Side-chain replacements in a minibinder against ThiamineS

A phenylalanine set in a loop, just ahead of a glycine and a proline, marks the binding site on the ThiamineS protein from Bacillota. The binder is a 74-residue miniprotein. All structures and binding effects described here are calculated, and none has been measured.

Target sequence: MPGLRPKGEVTAMARIELRAFGPLMKIFSHRGWPFPLHVEIAPGDTPGTLLKRLEIPEEQVEVVFVNGRVEKMSHPLQDGDRVAFVPPGIPSIHRVMLGFYGKKQ

Starting binder sequence: DDRAEVERALSLFEENRDSATVSRSGGETFYSFEVGSLAIVIVFDEDDNILYIIIYDRKDPKHSARLFILADLQ

Here is the predicted structure of the unmutated complex.
Amino acid sequence: MPGLRPKGEVTAMARIELRAFGPLMKIFSHRGWPFPLHVEIAPGDTPGTLLKRLEIPEEQVEVVFVNGRVEKMSHPLQDGDRVAFVPPGIPSIHRVMLGFYGKKQ
Amino acid sequence: DDRAEVERALSLFEENRDSATVSRSGGETFYSFEVGSLAIVIVFDEDDNILYIIIYDRKDPKHSARLFILADLQ
């Protein structure tokens, strides 16, 4: 890692852990992606920008959890975040209660 | 503390299994049930291993919802 001595120099190398379930697990496997997938992020990255950059089909993500809590697709990500993409398939009553409708940006 | 939450959810599942709603989608099996104001969804893979659990309070669903991924328990 050139230019990082001493270790106190700041880098913009923020990373998150990404997990995905349901049909996305097969897609990740087909792409050779591990579980969890470690992804470098830049300031301003969100679950939505992550989906686009990784070319993850948005229709396979109904809910996003960040650090175990429901967040919007526009939620700003930070270094060390744990992101989970949860697919459609949760019974419809839970979809309504968790606000899946209208959560898309 | 996440382990305690998961253990409680699994104990409640054992008590409510026969009345749980069951659905299958995308290689996953979803069991859902309610205890008081809590809604609990337990999700299994095709080998009957638990992948994750969602718990929320029906009185405040979005704020209370928690995801527990069993592989991540600390």
């Amino acid at each position: 890692m050139p230019g990082l001595r001493p270790k106190g120099e700041v880098t913009a190398m923020a990373r998150i852990e990404l997990r995905a379930f349901g049909p996305l697990m097969k897609i990740f496997s087909h792409r050779g992606w591990p579980f969890p997938l470690h992804v470098e992020i830049a300031p301003g990255d969100t679950p939505g920008t992550l989906l686009k950059r990784l070319e993850i089909p948005e229709e396979q993500v109904e809910v996003v959890f960040v650090n175990g809590r429901v967040e919007k697709m526009s939620h700003p990500l930070q270094d060390g975040d744990r992101v989970a993409f949860v697919p459609p398939g949760i019974p419809s009553i839970h979809r309504v209660m968790l606000g899946f409708y209208g959560k898309k940006q | 503390d996440d382990r305690a939450e998961v253990e409680r959810a699994l104990s409640l599942f054992e008590e409510n299994r026969d009345s749980a709603t069951v659905s299958r989608s995308g290689g996953e099996t979803f069991y859902s049930f309610e205890v008081g104001s809590l809604a609990i969804v337990i999700v299994f893979d095709e080998d009957d291993n638990i992948l994750y659990i969602i718990i929320y309070d029906r009185k405040d669903p979005k704020h209370s919802a928690r995801l527990f991924i069993l592989a991540d328990l600390q």

That phenylalanine is target F21, and in the starting model binder E28, L51, Y52 and I69 gather around it. Binder I54 and L67 rest on target F65, while Y56 reaches target H94, M97 and L98. A backbone hydrogen bond joins binder L67 to target G68, and a salt bridge joins binder D72 to target R19. Each variant carries binder replacements made on the running best, initially the starting design, and is compared with it.

Y52W/Y56L is predicted to weaken binding. Both positions lie on the binder's fourth strand. W52 keeps target F21 but exchanges V86 for R19 and F35. L56 has no hydroxyl to maintain the hydrogen bond to target H94 and lies against V96 and F100 instead. The binder shifts, and its E28 leaves target F21 and G22. Either replacement could be responsible.

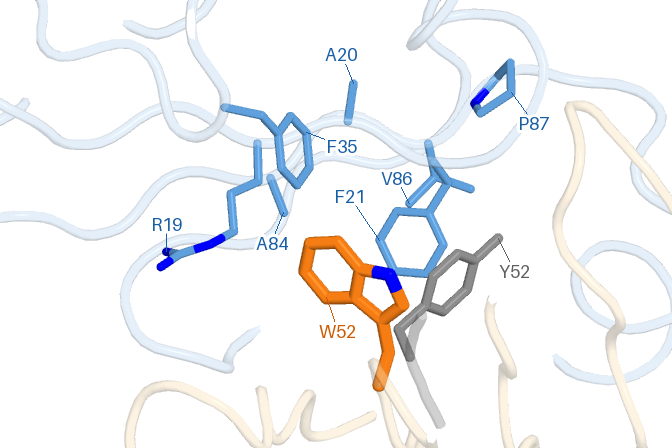
Y52W near target R19, F21, F35 and V86, with the old side chain gray, the new one orange and target residues blue. Throughout, dashed lines are the polar contacts of just the one model drawn; the description keeps to bonds found in a majority of the models.

A65F/L67F is predicted to be strongly deleterious, and the complex cannot be modelled with confidence. In the running best, binder loop residue A65 only grazes the target, whereas L67, on the fifth strand, fits against target F65 and G68. Two rigid rings may be too bulky here, although no reliable structure shows this.

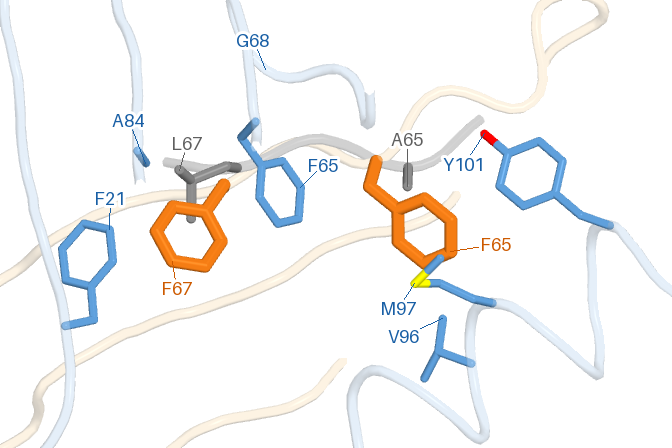
A65F/L67F with target F21, F65, G68, V96 and M97.

With G26Y/Y56R, computed binding goes up. Binder G26 hardly reaches target G22 and P23; the tyrosine extends from this loop to cover both, along with P87 and I90, and hydrogen-bonds to the P88 backbone. R56 gives up the bond to target H94 for bonds to the backbone of V96 and M97. Aromatic rings pack well on proline, and arginine suits exposed carbonyls, so both may contribute. The binder settles in a new position, and this variant becomes the running best.

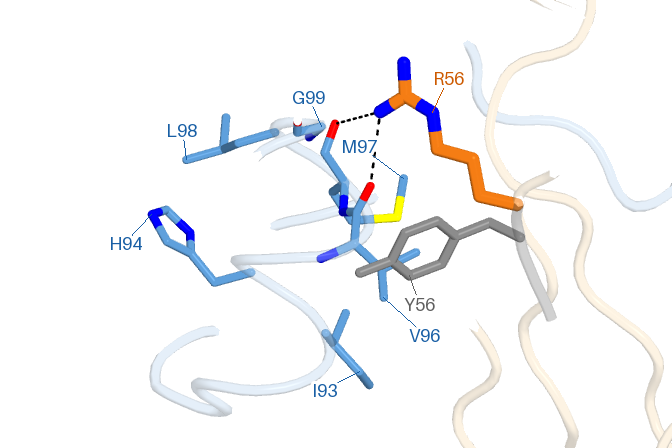
Y56R beside target H94, V96, M97 and L98.

S25K/K62S is inferior by the score. On the binder's first strand, K25 turns a glancing contact into packing on target G89. In a loop, S62 forms a hydrogen bond to target R69 where lysine had no stable partner. The pose moves, however, separating binder Y26 from target I90 and binder V41 from target S92, which may outweigh the additions.

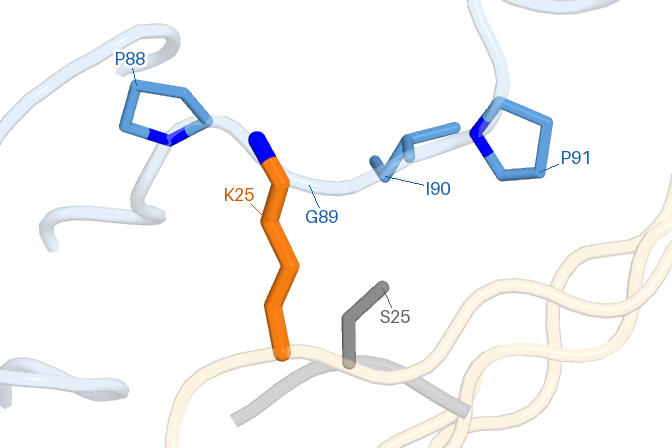
S25K next to target P88, G89, I90 and P91.

The calculation strongly disfavors V41M/A65L. On the third strand, M41 retains target S92 but loses V96. L65 reaches well beyond the alanine's contact with target M97, adding F65, V70, V96 and a backbone hydrogen bond to V70. Meanwhile the binder is displaced: Y26 loses target P87 and its bond to P88, and E28 loses its bond to target G22. Local gains appear to come at a cost across the interface.

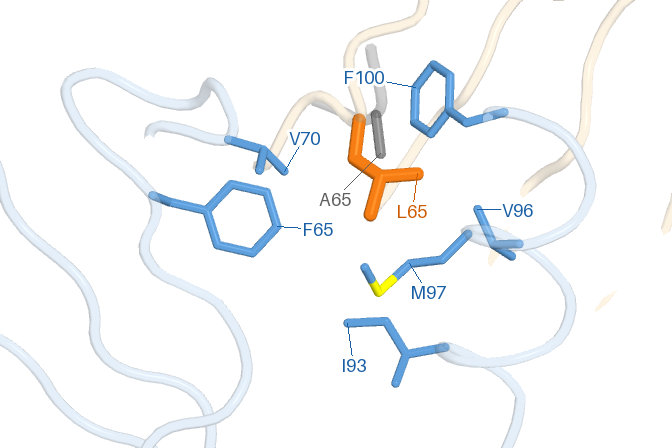
A65L among target F65, V70, V96 and M97.

Computed binding falls sharply for Y52L/S64T. Binder Y52 spans target F21 and I93, but the shorter leucine reaches only F21. Loop position 64 merely brushes target V70 as either serine or threonine. Binder Y26 also loses target P87, P88 and I90. The smaller side chain at 52 is the more plausible cause, though it is not tested alone.

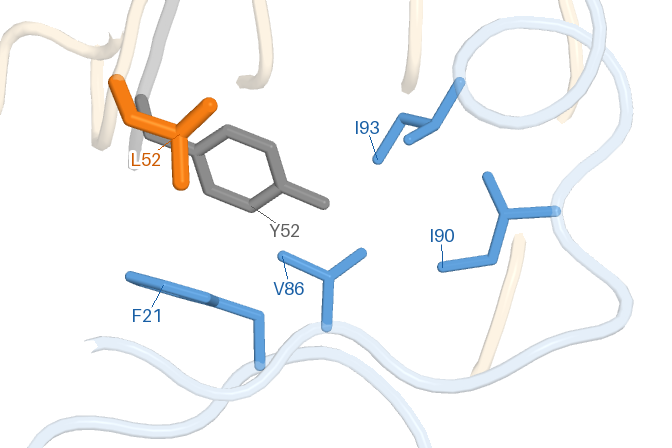
Y52L with target F21, V86, I90 and I93.

E34A/I54L is predicted to be deleterious. Shortening E34, on the second strand, removes its packing on target Y101. L54, on the fourth strand, stays on target F65 but trades I93 for L98. The pose changes, and binder Y26 parts from target G22, P87 and P88. Isoleucine's branching near the backbone suits a strand and may help set the orientation.

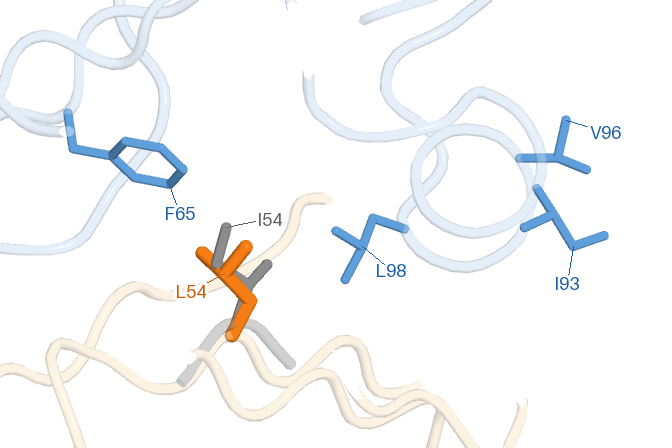
I54L with target F65, I93, V96 and L98.

R58K/A65L is predicted to weaken binding considerably. Binder loop residue R58 lies against target Y101, while lysine keeps the charge but finds no lasting contact, perhaps for want of arginine's flat guanidinium group. L65 meets target F65, V70 and M97. Once more, binder Y26 is detached from target P87, P88 and I90.

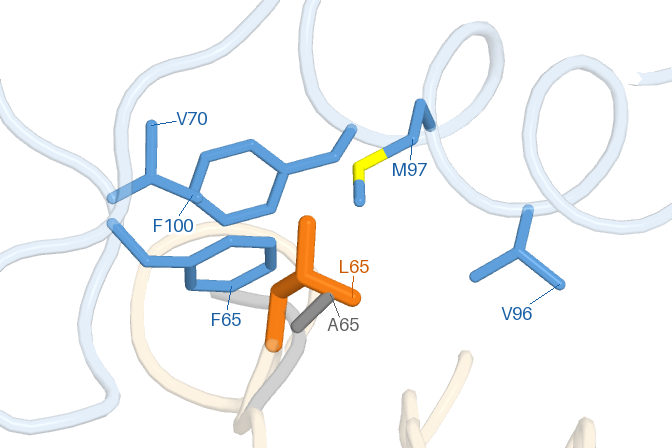
A65L beside target F65, V70 and M97.

E34Y/H63E is disfavored by the calculation. The tyrosine contacts target M97 in place of Y101, and E63 reaches target K103 from a loop position that had no regular partner. Both pairings are chemically reasonable, but the binder moves and its Y26 again loses target P87, P88 and I90.

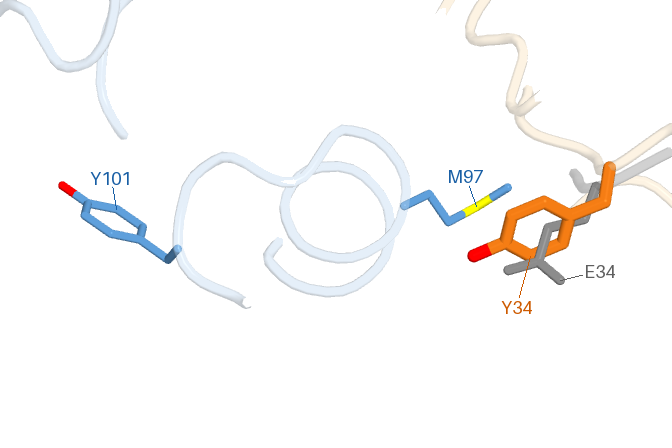
E34Y near target M97 and Y101.

By the score, E34R/A65L is far inferior. The charge reversal leaves binder position 34 without its contact to target Y101, and L65 sits against target F65, V70 and V96 rather than M97. Binder S23 gains a hydrogen bond to target S92, but Y26 loses its hold on target P87, P88 and I90. The local changes do not explain this distant loss.

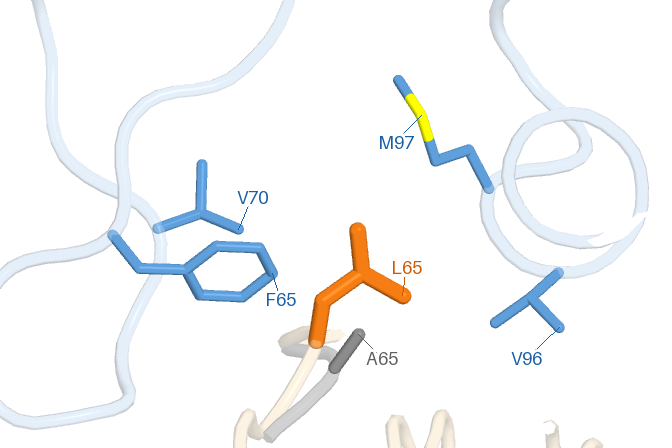
A65L with target F65, V70, V96 and M97.

For S37P/A65R, computed binding goes down steeply, and no dependable pose emerges. Binder S37 is a loop residue with no consistent target contact, so proline could act by restricting the backbone. Arginine at 65 would bring a charge to the nonpolar patch around target M97. Both explanations are conjecture.

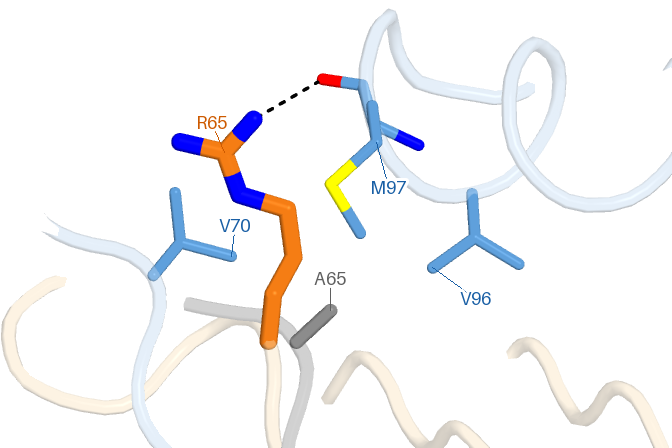
A65R near target V70, V96 and M97.

A65L/L73Y is predicted to be beneficial. L65 contacts target F65, V70, V96 and M97 together, a hydrophobic patch well matched to leucine. Binder A39 loses target Y101, but Y26 keeps its contacts. Position 73, in the binder's terminal loop, has no persistent target contact before or after, so any effect of the tyrosine is unexplained. Because A65L also appears in three strongly disfavored variants, its value seems to depend on the accompanying replacement. This pair is carried forward in the new running best.

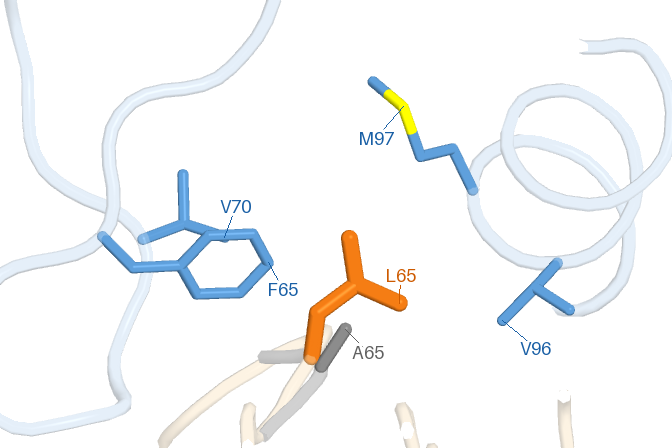
A65L surrounded by target F65, V70, V96 and M97.

Computed binding goes down with T21P/V41M. Binder position 21 stays clear of the target, though proline removes a backbone hydrogen-bond donor from the first strand. M41 adds target I90 and I93 to the existing contact with S92, while binder Y26 loses target P87, P88 and I90. Both variants containing M41 disturb Y26, suggesting that the longer side chain is hard to accommodate.

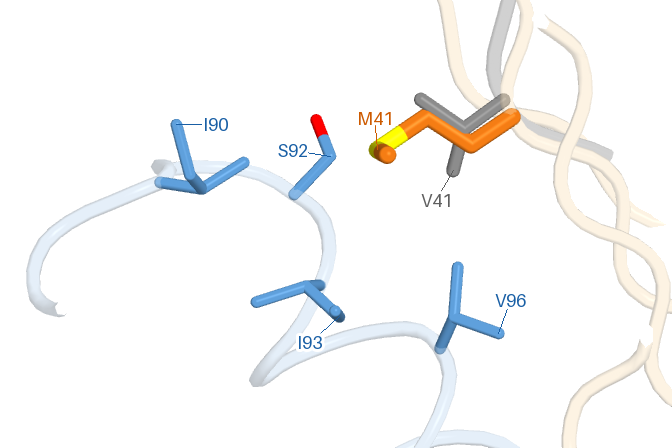
V41M against target I90, S92 and I93.

E28K/D72G is heavily disfavored and yields no trustworthy model of the complex. In the running best, E28 on the second strand hydrogen-bonds to the backbone of target G22, and loop residue D72 pairs with target R19. Lysine cannot accept a hydrogen bond as glutamate does, and glycine cannot form the salt bridge. These acids probably help position the binder, although their separate roles are unresolved.

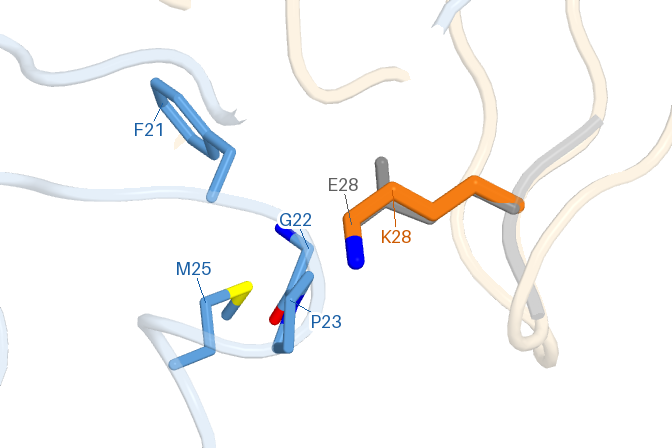
E28K, laid onto the earlier design's pose, near target F21, G22, P23 and M25.

E34R/R58L is predicted to be neutral, and the running best is retained. In that design neither binder residue has a stable target contact any longer, and both replacements only skim target Y101. The positions now appear peripheral, which also cautions against blaming E34R alone for the earlier decline with A65L.

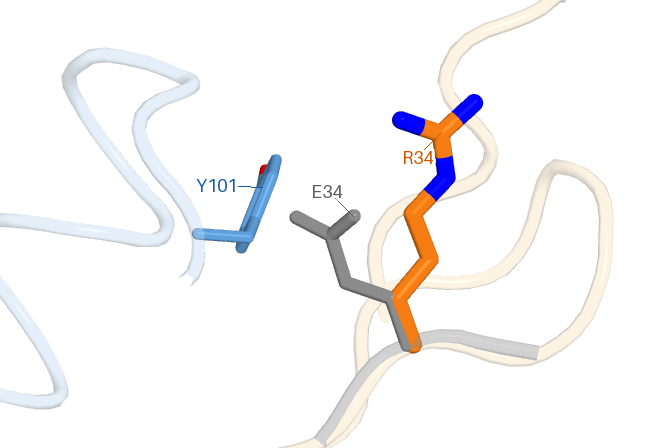
E34R near target Y101.

R56Y/H63D is predicted to weaken binding greatly. Restoring the tyrosine keeps packing on target V96 but removes the hydrogen bond to its backbone and the contact with F100. Binder H63 now rests on target R69, and aspartate scarcely reaches it despite the complementary charge. The pose shifts, pulling binder Y26 from target P87, I54 from target F65 and L65 from target M97. The result is consistent with a role for R56, without isolating it.

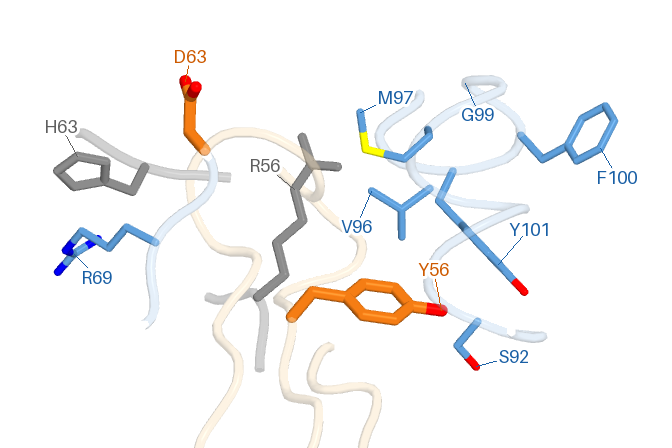
R56Y/H63D with target R69, V96, M97 and F100.

The best design overall carries G26Y/Y56R/A65L/L73Y. It is superior to the start by the score, and its interface is predicted with confidence.

Final binder sequence: DDRAEVERALSLFEENRDSATVSRSYGETFYSFEVGSLAIVIVFDEDDNILYIIIRDRKDPKHSLRLFILADYQ

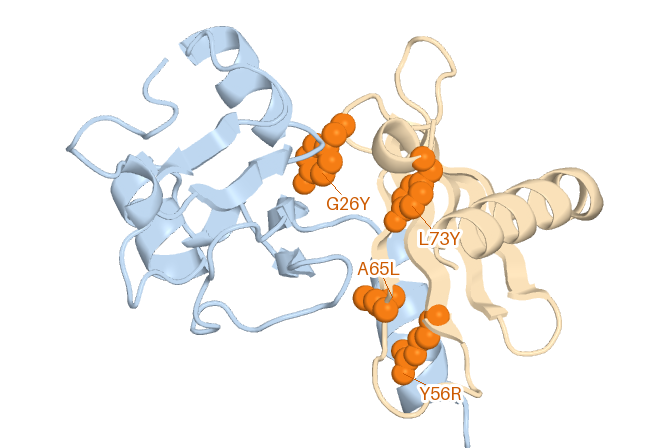
The final complex, with the target pale blue, the binder pale orange and side chains that differ from the start as orange spheres.

The predictions favor a binder that holds several parts of this target at once. At position 26 they favor tyrosine, with its ring over target G22, P23, P87 and I90 and a hydrogen bond to the P88 backbone; losing part of this arrangement is the most frequent feature of disfavored variants. Arginine at 56 serves the backbone of target V96, and leucine at 65 can fill the patch formed by target F65, V70, V96 and M97 when the other contacts survive. Since the replacements come in pairs, these individual preferences remain inferences.

The favored models also retain binder Y52 and I69 on target F21, I54 and L67 on target F65, and the compact V41 on target S92. The backbone bond from binder L67 to target G68 persists, as do the acids at 28 and 72 that engage target G22 and R19. The calculations argue against removing both acids, placing phenylalanines at both 65 and 67, and the pairs that resize Y52 or lengthen V41. Above all, they disfavor new local contacts that cost the binder its hold on the target loop from P87 to I90.